Side-chain swaps in a minibinder against a pyrrolo-quinoline quinone repeat protein

The surface this binder covers is a patch of short strands and loops near the N-terminus of the target, a pyrrolo-quinoline quinone repeat domain-containing protein from Paracoccaceae. Small hydrophobic side chains line the strands, while the loops carry charged and polar groups and a phenylalanine.

Target sequence: MSGDPVIVGDTVYVGNFSGRVAALDIANGDRIWTATEGTTGPVWAAGNSLFMVNDLNELLRLDAGDGTVLWRVSLPQFVEGRTRRQKTLFAHYGPILAGGRLIVASSDGVLRQFNPETGALIGQVALPGGAASAPVVAGQTLYVVNKRGQLLAFR

Starting binder, 91 residues: GYSPAVRRAVERLKAAIARAMSDLPPDDKSAILDSAILRQFVYEIEDGEIDLKGLRRFYPFASRRDKNPKFREVKEAVAEVYREMKREENQ

In silico complex, binder last:
Amino acid sequence: MSGDPVIVGDTVYVGNFSGRVAALDIANGDRIWTATEGTTGPVWAAGNSLFMVNDLNELLRLDAGDGTVLWRVSLPQFVEGRTRRQKTLFAHYGPILAGGRLIVASSDGVLRQFNPETGALIGQVALPGGAASAPVVAGQTLYVVNKRGQLLAFR
Amino acid sequence: GYSPAVRRAVERLKAAIARAMSDLPPDDKSAILDSAILRQFVYEIEDGEIDLKGLRRFYPFASRRDKNPKFREVKEAVAEVYREMKREENQ
């Protein structure tokens, strides 16, 4: 199932069942656009941008006005040295925008920070045990549940 | 394009969705989000973009809401379209 639709002003951004993202007018349901890219996971809207991780493990920025891709960056796919038939795929949770940075929590044991304007990797920290949840911010602290069921806190 | 048999099932599905949408309270935020999901699904159907994978992705949305008879109708109509498409794929 797609993540919940996201309402920004008069527009709702909704994942479609073909795996793309679309924008509809919230008042009348009219189509505004359908992107060529999308996700079945969550979408983060900020300013005139939509951010998401697609099922090819790419972090994307789309223009919220017309759904065009502004940039994309690859995230790790699977365990180092394995073929694609070795199906230990990494999961990447998020993104969220916090403190001016895009944050992705990943099952490979890394919390990554990206420049939202460019997609450049600007920081990373160890995430012991690997992420099993999307990051959330409460107060000034970022929280992630790891694969061992532990709640990790990052300041 | 859909075959005539699939098209007939698709038209029944669209009608069921319309009835379920009319049952959603317009001032409830959860219902507004559900309506957006249903509208988008109908657009994909009309564009001919829904296949077996799309139907499998949509089915849980209807199934989780099937205490409402109108959403139960949607669930059943999705299953019918799926069966018709599956039947034709095997030929």

The binder lays its second helix across this patch, with its third helix alongside. All structures and binding effects here are computed, not measured. Each step makes one or more swaps in the parent, the best design so far, and is judged against it.

1. Does F61W/R64L improve binding, or is it a liability? Prediction: neither; it is about neutral. Both positions lie in the binder's third helix. Neither Phe61 nor Trp61 keeps a steady contact with the target, and Leu64 gives up only Arg64's faint touch on target Met1. These sites appear peripheral, and the parent stays.

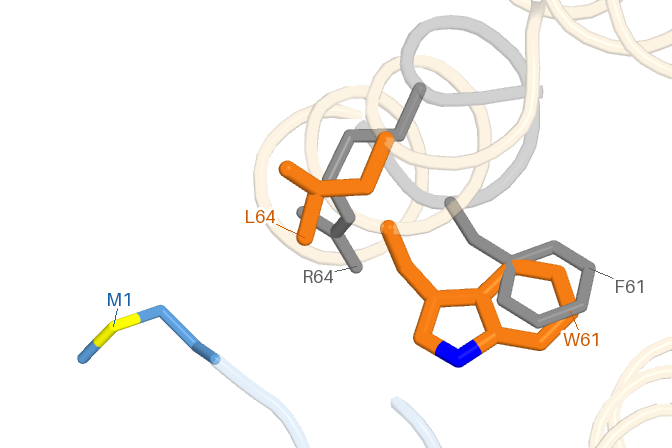
F61W/R64L near target Met1, with old side chains in gray, new ones in orange and target residues in blue. Only one of the repeated predictions is pictured each time, with dashes for its possible hydrogen bonds; the discussion ignores those that don't recur across predictions.

2. Does F41T disrupt the binder's association with the target? Prediction: no, association is promoted. In the second helix, Phe41 rests against target Phe17, which the smaller Thr41 only grazes. Binder Glu44 also leaves that ring and gains a hydrogen bond to target Ser18. Removing bulk may let the helix settle more comfortably against this loop. F41T is carried forward.

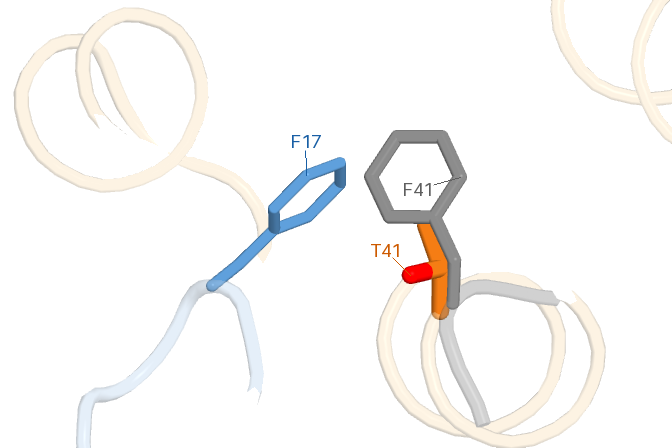
F41T beside target Phe17.

3. After A36N, how well does this binder bind? Prediction: probably far less well than before. Ala36, in the second helix, sits against target Val12; with asparagine, the model finds no reliable bound arrangement. A larger, polar amide is probably hard to fit where a methyl group meets a hydrophobic strand. The parent keeps Ala36.

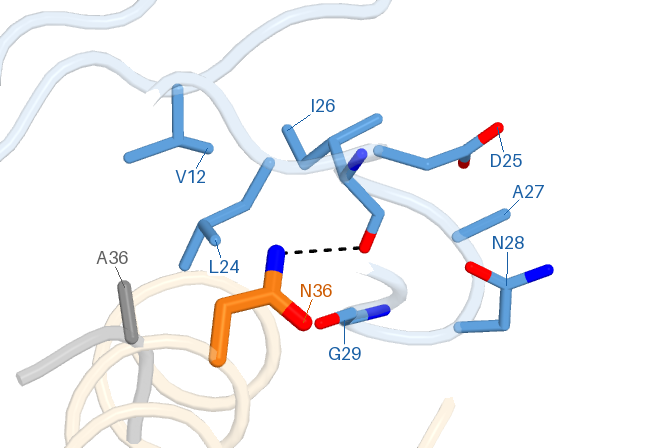
A36N with target Val12, Leu24 and Ile26.

4. Is L33K/F58D bad news for binding? Prediction: yes, it is bad news. Binder Lys33, in the second helix, keeps leucine's contacts with target Pro5 and Ile7, and Asp58, in the third, still meets target Phe17. However, binder Arg57 loses its hydrogen bond to the Phe17 backbone. A carboxylate is plausibly a poor substitute for a ring here, but this step cannot separate the swaps. Neither is kept.

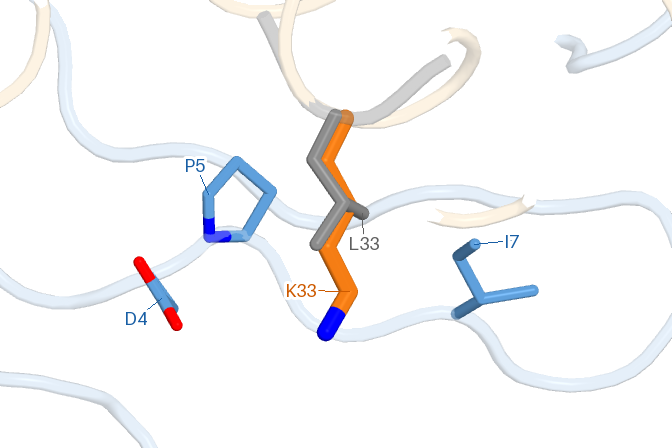
L33K with target Asp4, Pro5 and Ile7.

5. What consequence does E44V have for binding? Prediction: binding becomes much weaker. Glu44, in the binder's second helix, lies against target Asn16 and hydrogen-bonds to Ser18. The valine variant has no dependable placement on the target, perhaps because a branched hydrocarbon offers this polar loop no hydrogen-bonding partner. The parent stays.

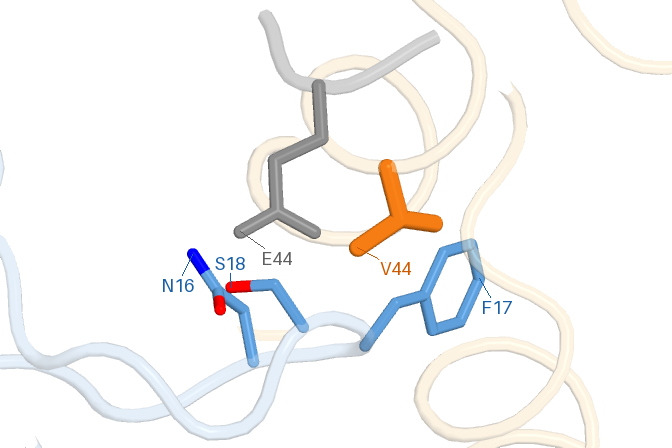
E44V laid onto the parent's pose, with target Asn16, Phe17 and Ser18.

6. Does I37E/Y43M improve binding, or is it a liability? Prediction: it is a serious liability. In the binder's second helix, Ile37 covers target Pro5, while Tyr43 leans on target Leu24 and Arg31 and hydrogen-bonds to the Gly29 backbone. No convincing complex emerges after the swaps. Glutamate brings charge to a nonpolar contact, and methionine lacks tyrosine's ring and hydroxyl, so either could be responsible. Both are dropped.

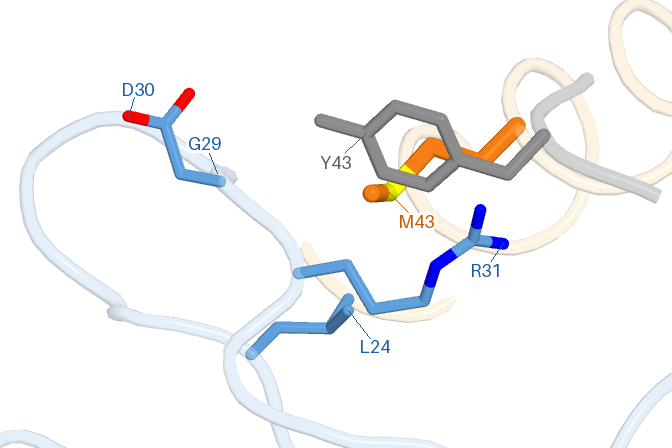
Y43M with target Leu24, Gly29, Asp30 and Arg31.

7. Does F58Y disrupt association with the target? Prediction: yes, severely. Binder Phe58 lies against target Phe17, whereas Tyr58 merely brushes target Met1. Binder Gln40 also loses contact with target Asn16 and Ala22, and binder Glu44 loses its bond to Ser18. The added hydroxyl seems ill suited to this nonpolar pairing, so staying aromatic is not enough. Phe58 remains.

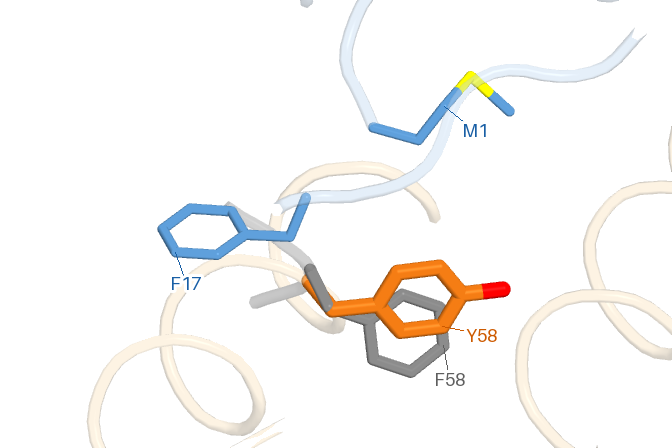
F58Y with target Met1 and Phe17.

8. After K29R/L33K, how well does this binder bind? Prediction: probably better than before. In the second helix, Arg29 settles against target Ile7, which Lys29 hardly reaches. Lys33 preserves leucine's contacts with target Pro5 and Ile7 and adds a salt bridge to Asp4. Long basic side chains can cover a hydrophobic edge with their stems while their tips stay exposed, which may explain the gain. The credit belongs to the pair, and both enter the parent.

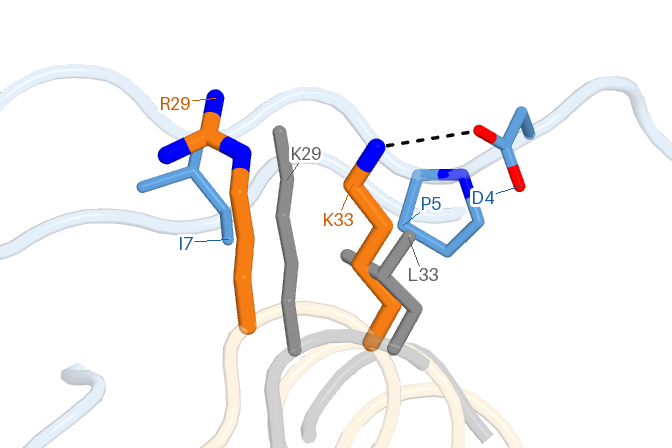
K29R/L33K with target Asp4, Pro5 and Ile7.

9. Is F58D on its own bad news for binding? Prediction: yes, very bad news. Binder Phe58's contact with target Phe17 disappears, and Asp58 finds no lasting partner. Binder Glu44 also slips off that ring. The result supports the idea that position 58 needs a hydrophobic face, and suggests aspartate contributes to the loss in step 4. The parent stays.

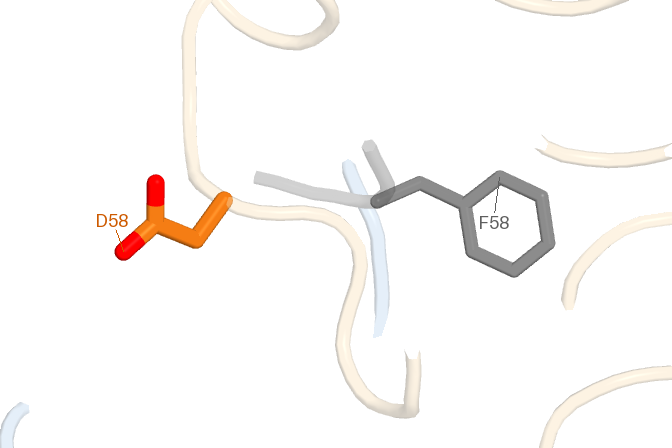
F58D with the old binder laid onto the new pose, and no target residue close enough to be drawn.

10. What consequence does Q40H have for binding? Prediction: binding becomes weaker. Gln40, in the binder's second helix, lies over target Val14 and Asn16. Histidine keeps Val14, trades Asn16 for Ala22 and hydrogen-bonds to the target's Arg20 backbone. Meanwhile, binder Glu44 loses its bond to the Phe17 backbone. A rigid ring may gain its contacts at a neighbor's expense. Gln40 is retained.

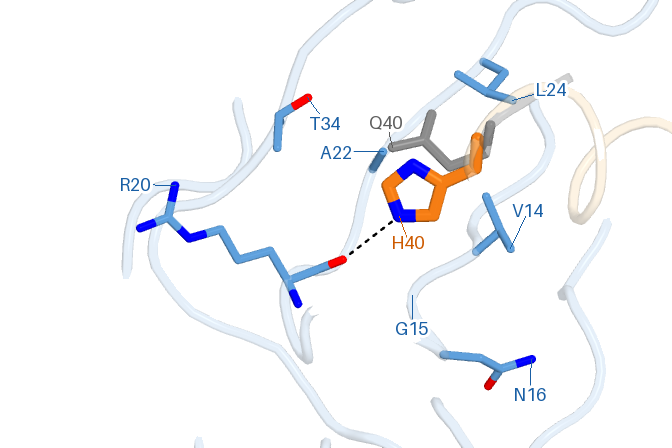
Q40H with target Val14, Asn16, Arg20 and Ala22.

11. Does F58D/F61W improve binding, or is it a liability? Prediction: it is a major liability. Binder Asp58 again lacks phenylalanine's contact with target Phe17, and Trp61 only skims target Asn16. The binder shifts on the target, and its Arg57 loses the hydrogen bond to the Phe17 backbone. Since F58D alone is similarly costly, the tryptophan apparently offers no rescue. Neither swap is kept.

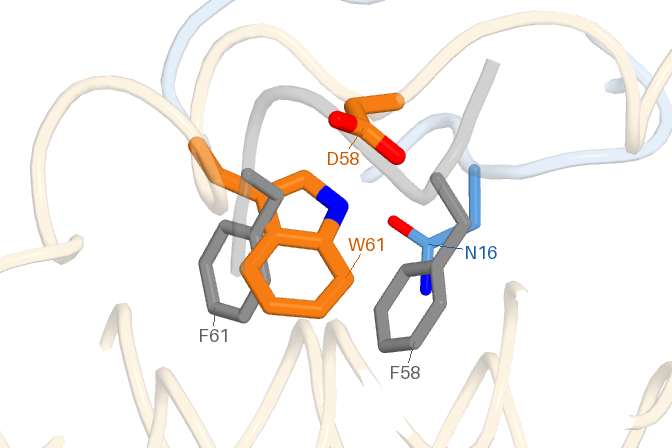
F58D/F61W near target Asn16, with the old binder laid onto the new pose.

12. Does Q40H/F58D disrupt association with the target? Prediction: yes, association is disrupted. Binder His40 again leaves target Asn16 and bonds to the Arg20 backbone. This time binder Asp58 touches target Asn16, Phe17 and Ser18, hydrogen-bonding to the backbone of the latter two. Yet binder Glu44 and Arg57 both lose their bonds to the Phe17 backbone, so the new bonds seem to replace existing ones. The parent stays.

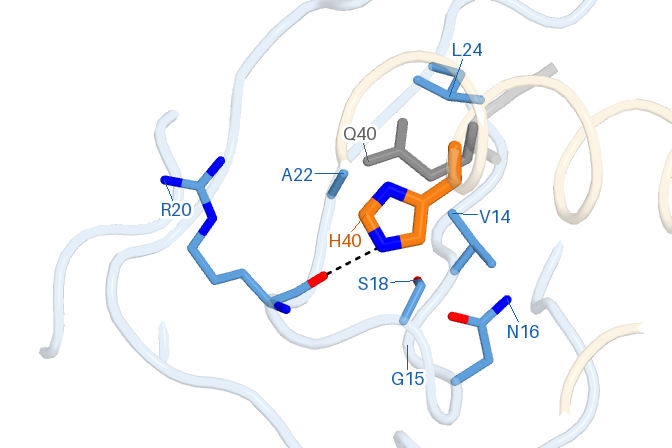
Q40H with target Val14, Asn16, Ser18 and Arg20.

13. After E44D, how well does this binder bind? Prediction: probably better than before. Binder Asp44 keeps glutamate's contacts with target Asn16 and Phe17 and its bond to the Phe17 backbone, but drops a hydrogen bond to Asn16. The contacts alone do not explain the gain. Possibly the shorter side chain places the same carboxylate with less loss of flexibility. E44D joins the parent.

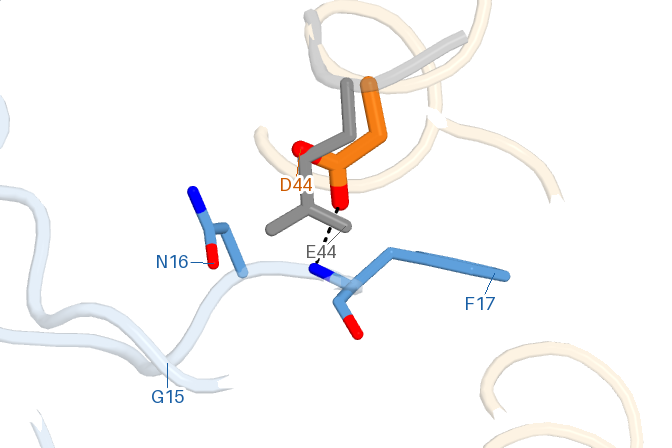
E44D with target Gly15, Asn16 and Phe17.

14. Is Q40Y bad news for binding? Prediction: yes, decidedly so. Binder Tyr40 adds target Gly15 and Ala22 to glutamine's Val14 and Asn16 contacts, and hydrogen-bonds to Asn16 and the Arg20 backbone. However, binder Thr41 and Asp44 come away from target Phe17, and Asp44 loses its backbone bond there. As with histidine, a ring appears to unsettle the neighboring loop contacts. Gln40 stays.

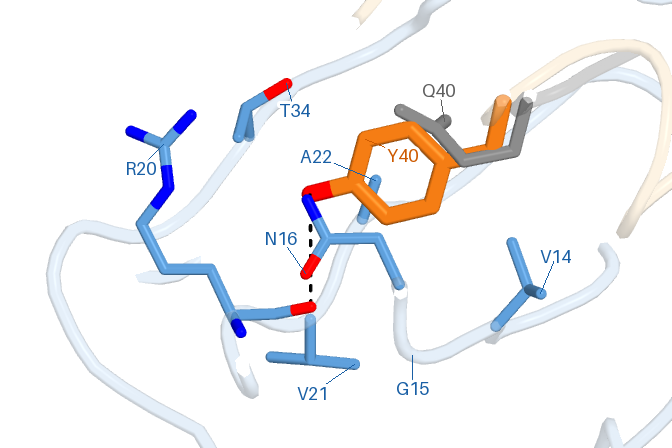
Q40Y with target Val14, Gly15, Asn16, Arg20 and Ala22.

15. What consequence does Y43R/L55K have for binding? Prediction: binding becomes far weaker. In the parent, Tyr43 engages target Leu24, Gly29 and Arg31, and Leu55, in the third helix, touches target Phe17. The variant cannot be placed on the target with confidence. Arginine could repel target Arg31, and lysine brings charge to a hydrophobic contact, but their separate effects are unknown. Both are discarded.

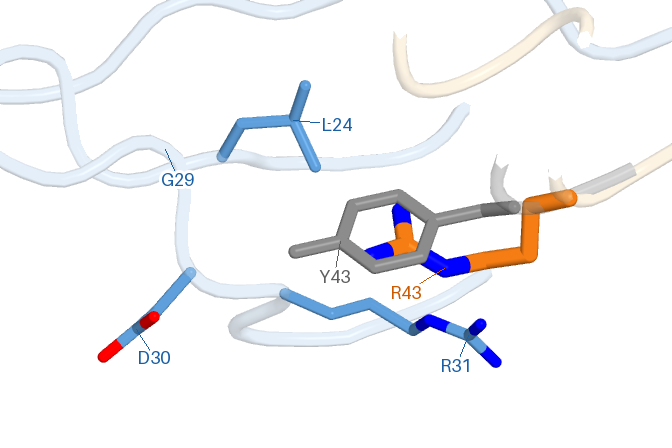
Y43R laid onto the parent's pose, with target Leu24, Gly29, Asp30 and Arg31.

16. Does D44N improve binding, or is it a liability? Prediction: it is a liability. Binder Asn44 only brushes target Asn16, Phe17 and Ser18, without aspartate's bond to the Phe17 backbone, and binder Leu55 loses contact with Phe17. The two side chains are nearly the same size, which points to the carboxylate, a stronger hydrogen-bond acceptor, as the useful feature. Asp44 is retained.

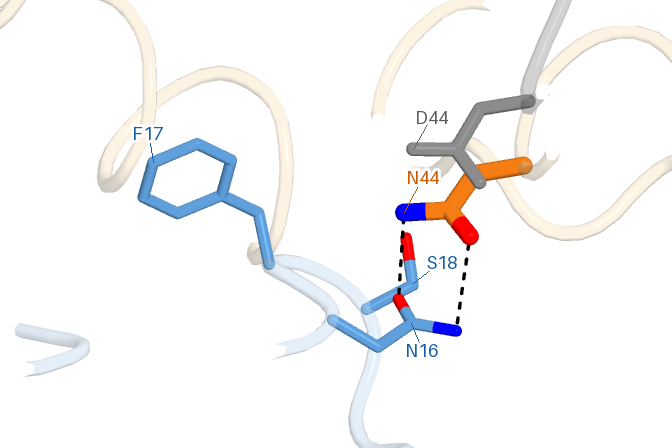
D44N with target Asn16, Phe17 and Ser18.

17. Does R39F/L55A disrupt association with the target? Prediction: yes, badly. In the binder's second helix, Phe39 keeps arginine's contact with target Gly29 and adds Asn28, but Ala55 falls short of target Phe17. Binder Asp44 gains hydrogen bonds to target Asn16 and Ser18 while leaving the Phe17 ring, and binder Arg57 loses its backbone bond. Thinner coverage of Phe17 is a plausible cause, though neither swap is isolated. The parent stays.

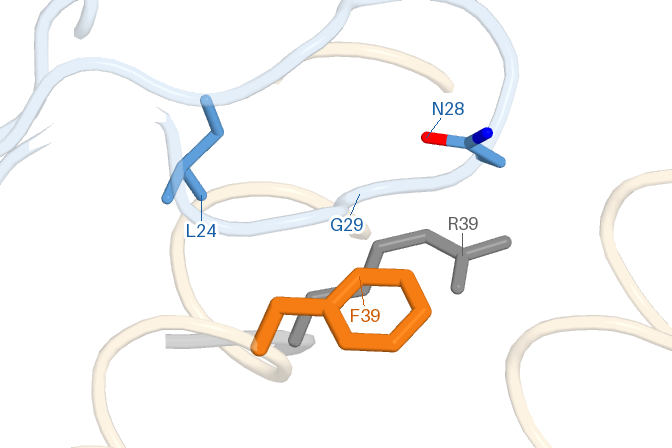
R39F with target Leu24, Asn28 and Gly29.

18. After K33A/L55M, how well does this binder bind? Prediction: probably much less well than before. Binder Ala33 keeps target Pro5 but gives up Ile7 and the Asp4 salt bridge. Met55 does not maintain leucine's contact with target Phe17, and binder Thr41 and Asp44 also lose that residue. Two parts of the interface change at once, so the cost cannot be apportioned. Neither swap is adopted.

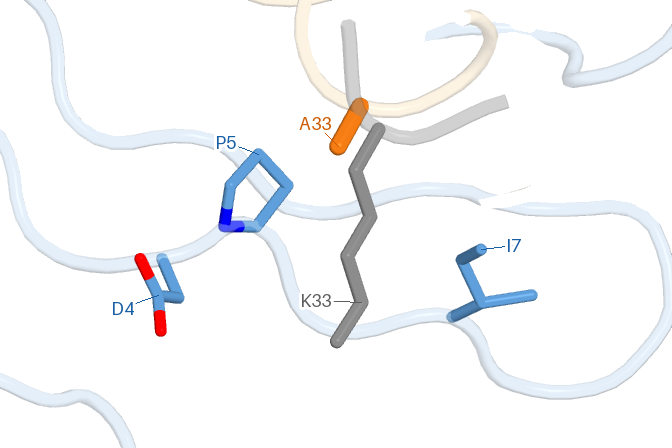
K33A with target Asp4, Pro5 and Ile7.

The best design overall comes from step 13 and carries K29R/L33K/F41T/E44D. It is predicted to bind far better than the starting binder, with a confidently modelled interface.

Final binder: GYSPAVRRAVERLKAAIARAMSDLPPDDRSAIKDSAILRQTVYDIEDGEIDLKGLRRFYPFASRRDKNPKFREVKEAVAEVYREMKREENQ

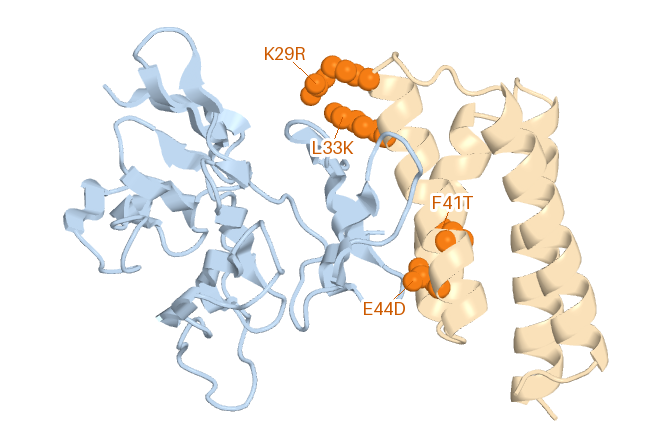
The whole final complex, with the target in pale blue, the binder in pale orange and side chains that differ from the start as orange spheres.

The predictions favor a second helix matched closely to the target's surface. At binder positions 29 and 33, they favor arginine and lysine together, covering target Ile7 and Pro5 and pairing with Asp4. Small Ala36 suits target Val12, and flexible Gln40 suits Val14 and Asn16. Binder Ile37 on target Pro5 and Tyr43 beside target Leu24, Gly29 and Arg31 look worth keeping, although each is changed only alongside another swap. Binder Ile32 on target Ile7 and Ile26, and the salt bridge from binder Asp47 to target Arg31, are present but untested.

Around target Phe17, the predictions favor hydrophobic cover from binder Phe58 and probably Leu55, a modest threonine at 41, and a carboxylate at 44, preferably aspartate, which bonds to the loop backbone, as does binder Arg57. They disfavor asparagine at binder position 36, histidine or tyrosine at 40, valine or asparagine at 44, and tyrosine or aspartate at 58. New contacts are a poor trade when they loosen the modelled hold on the target's Phe17 loop.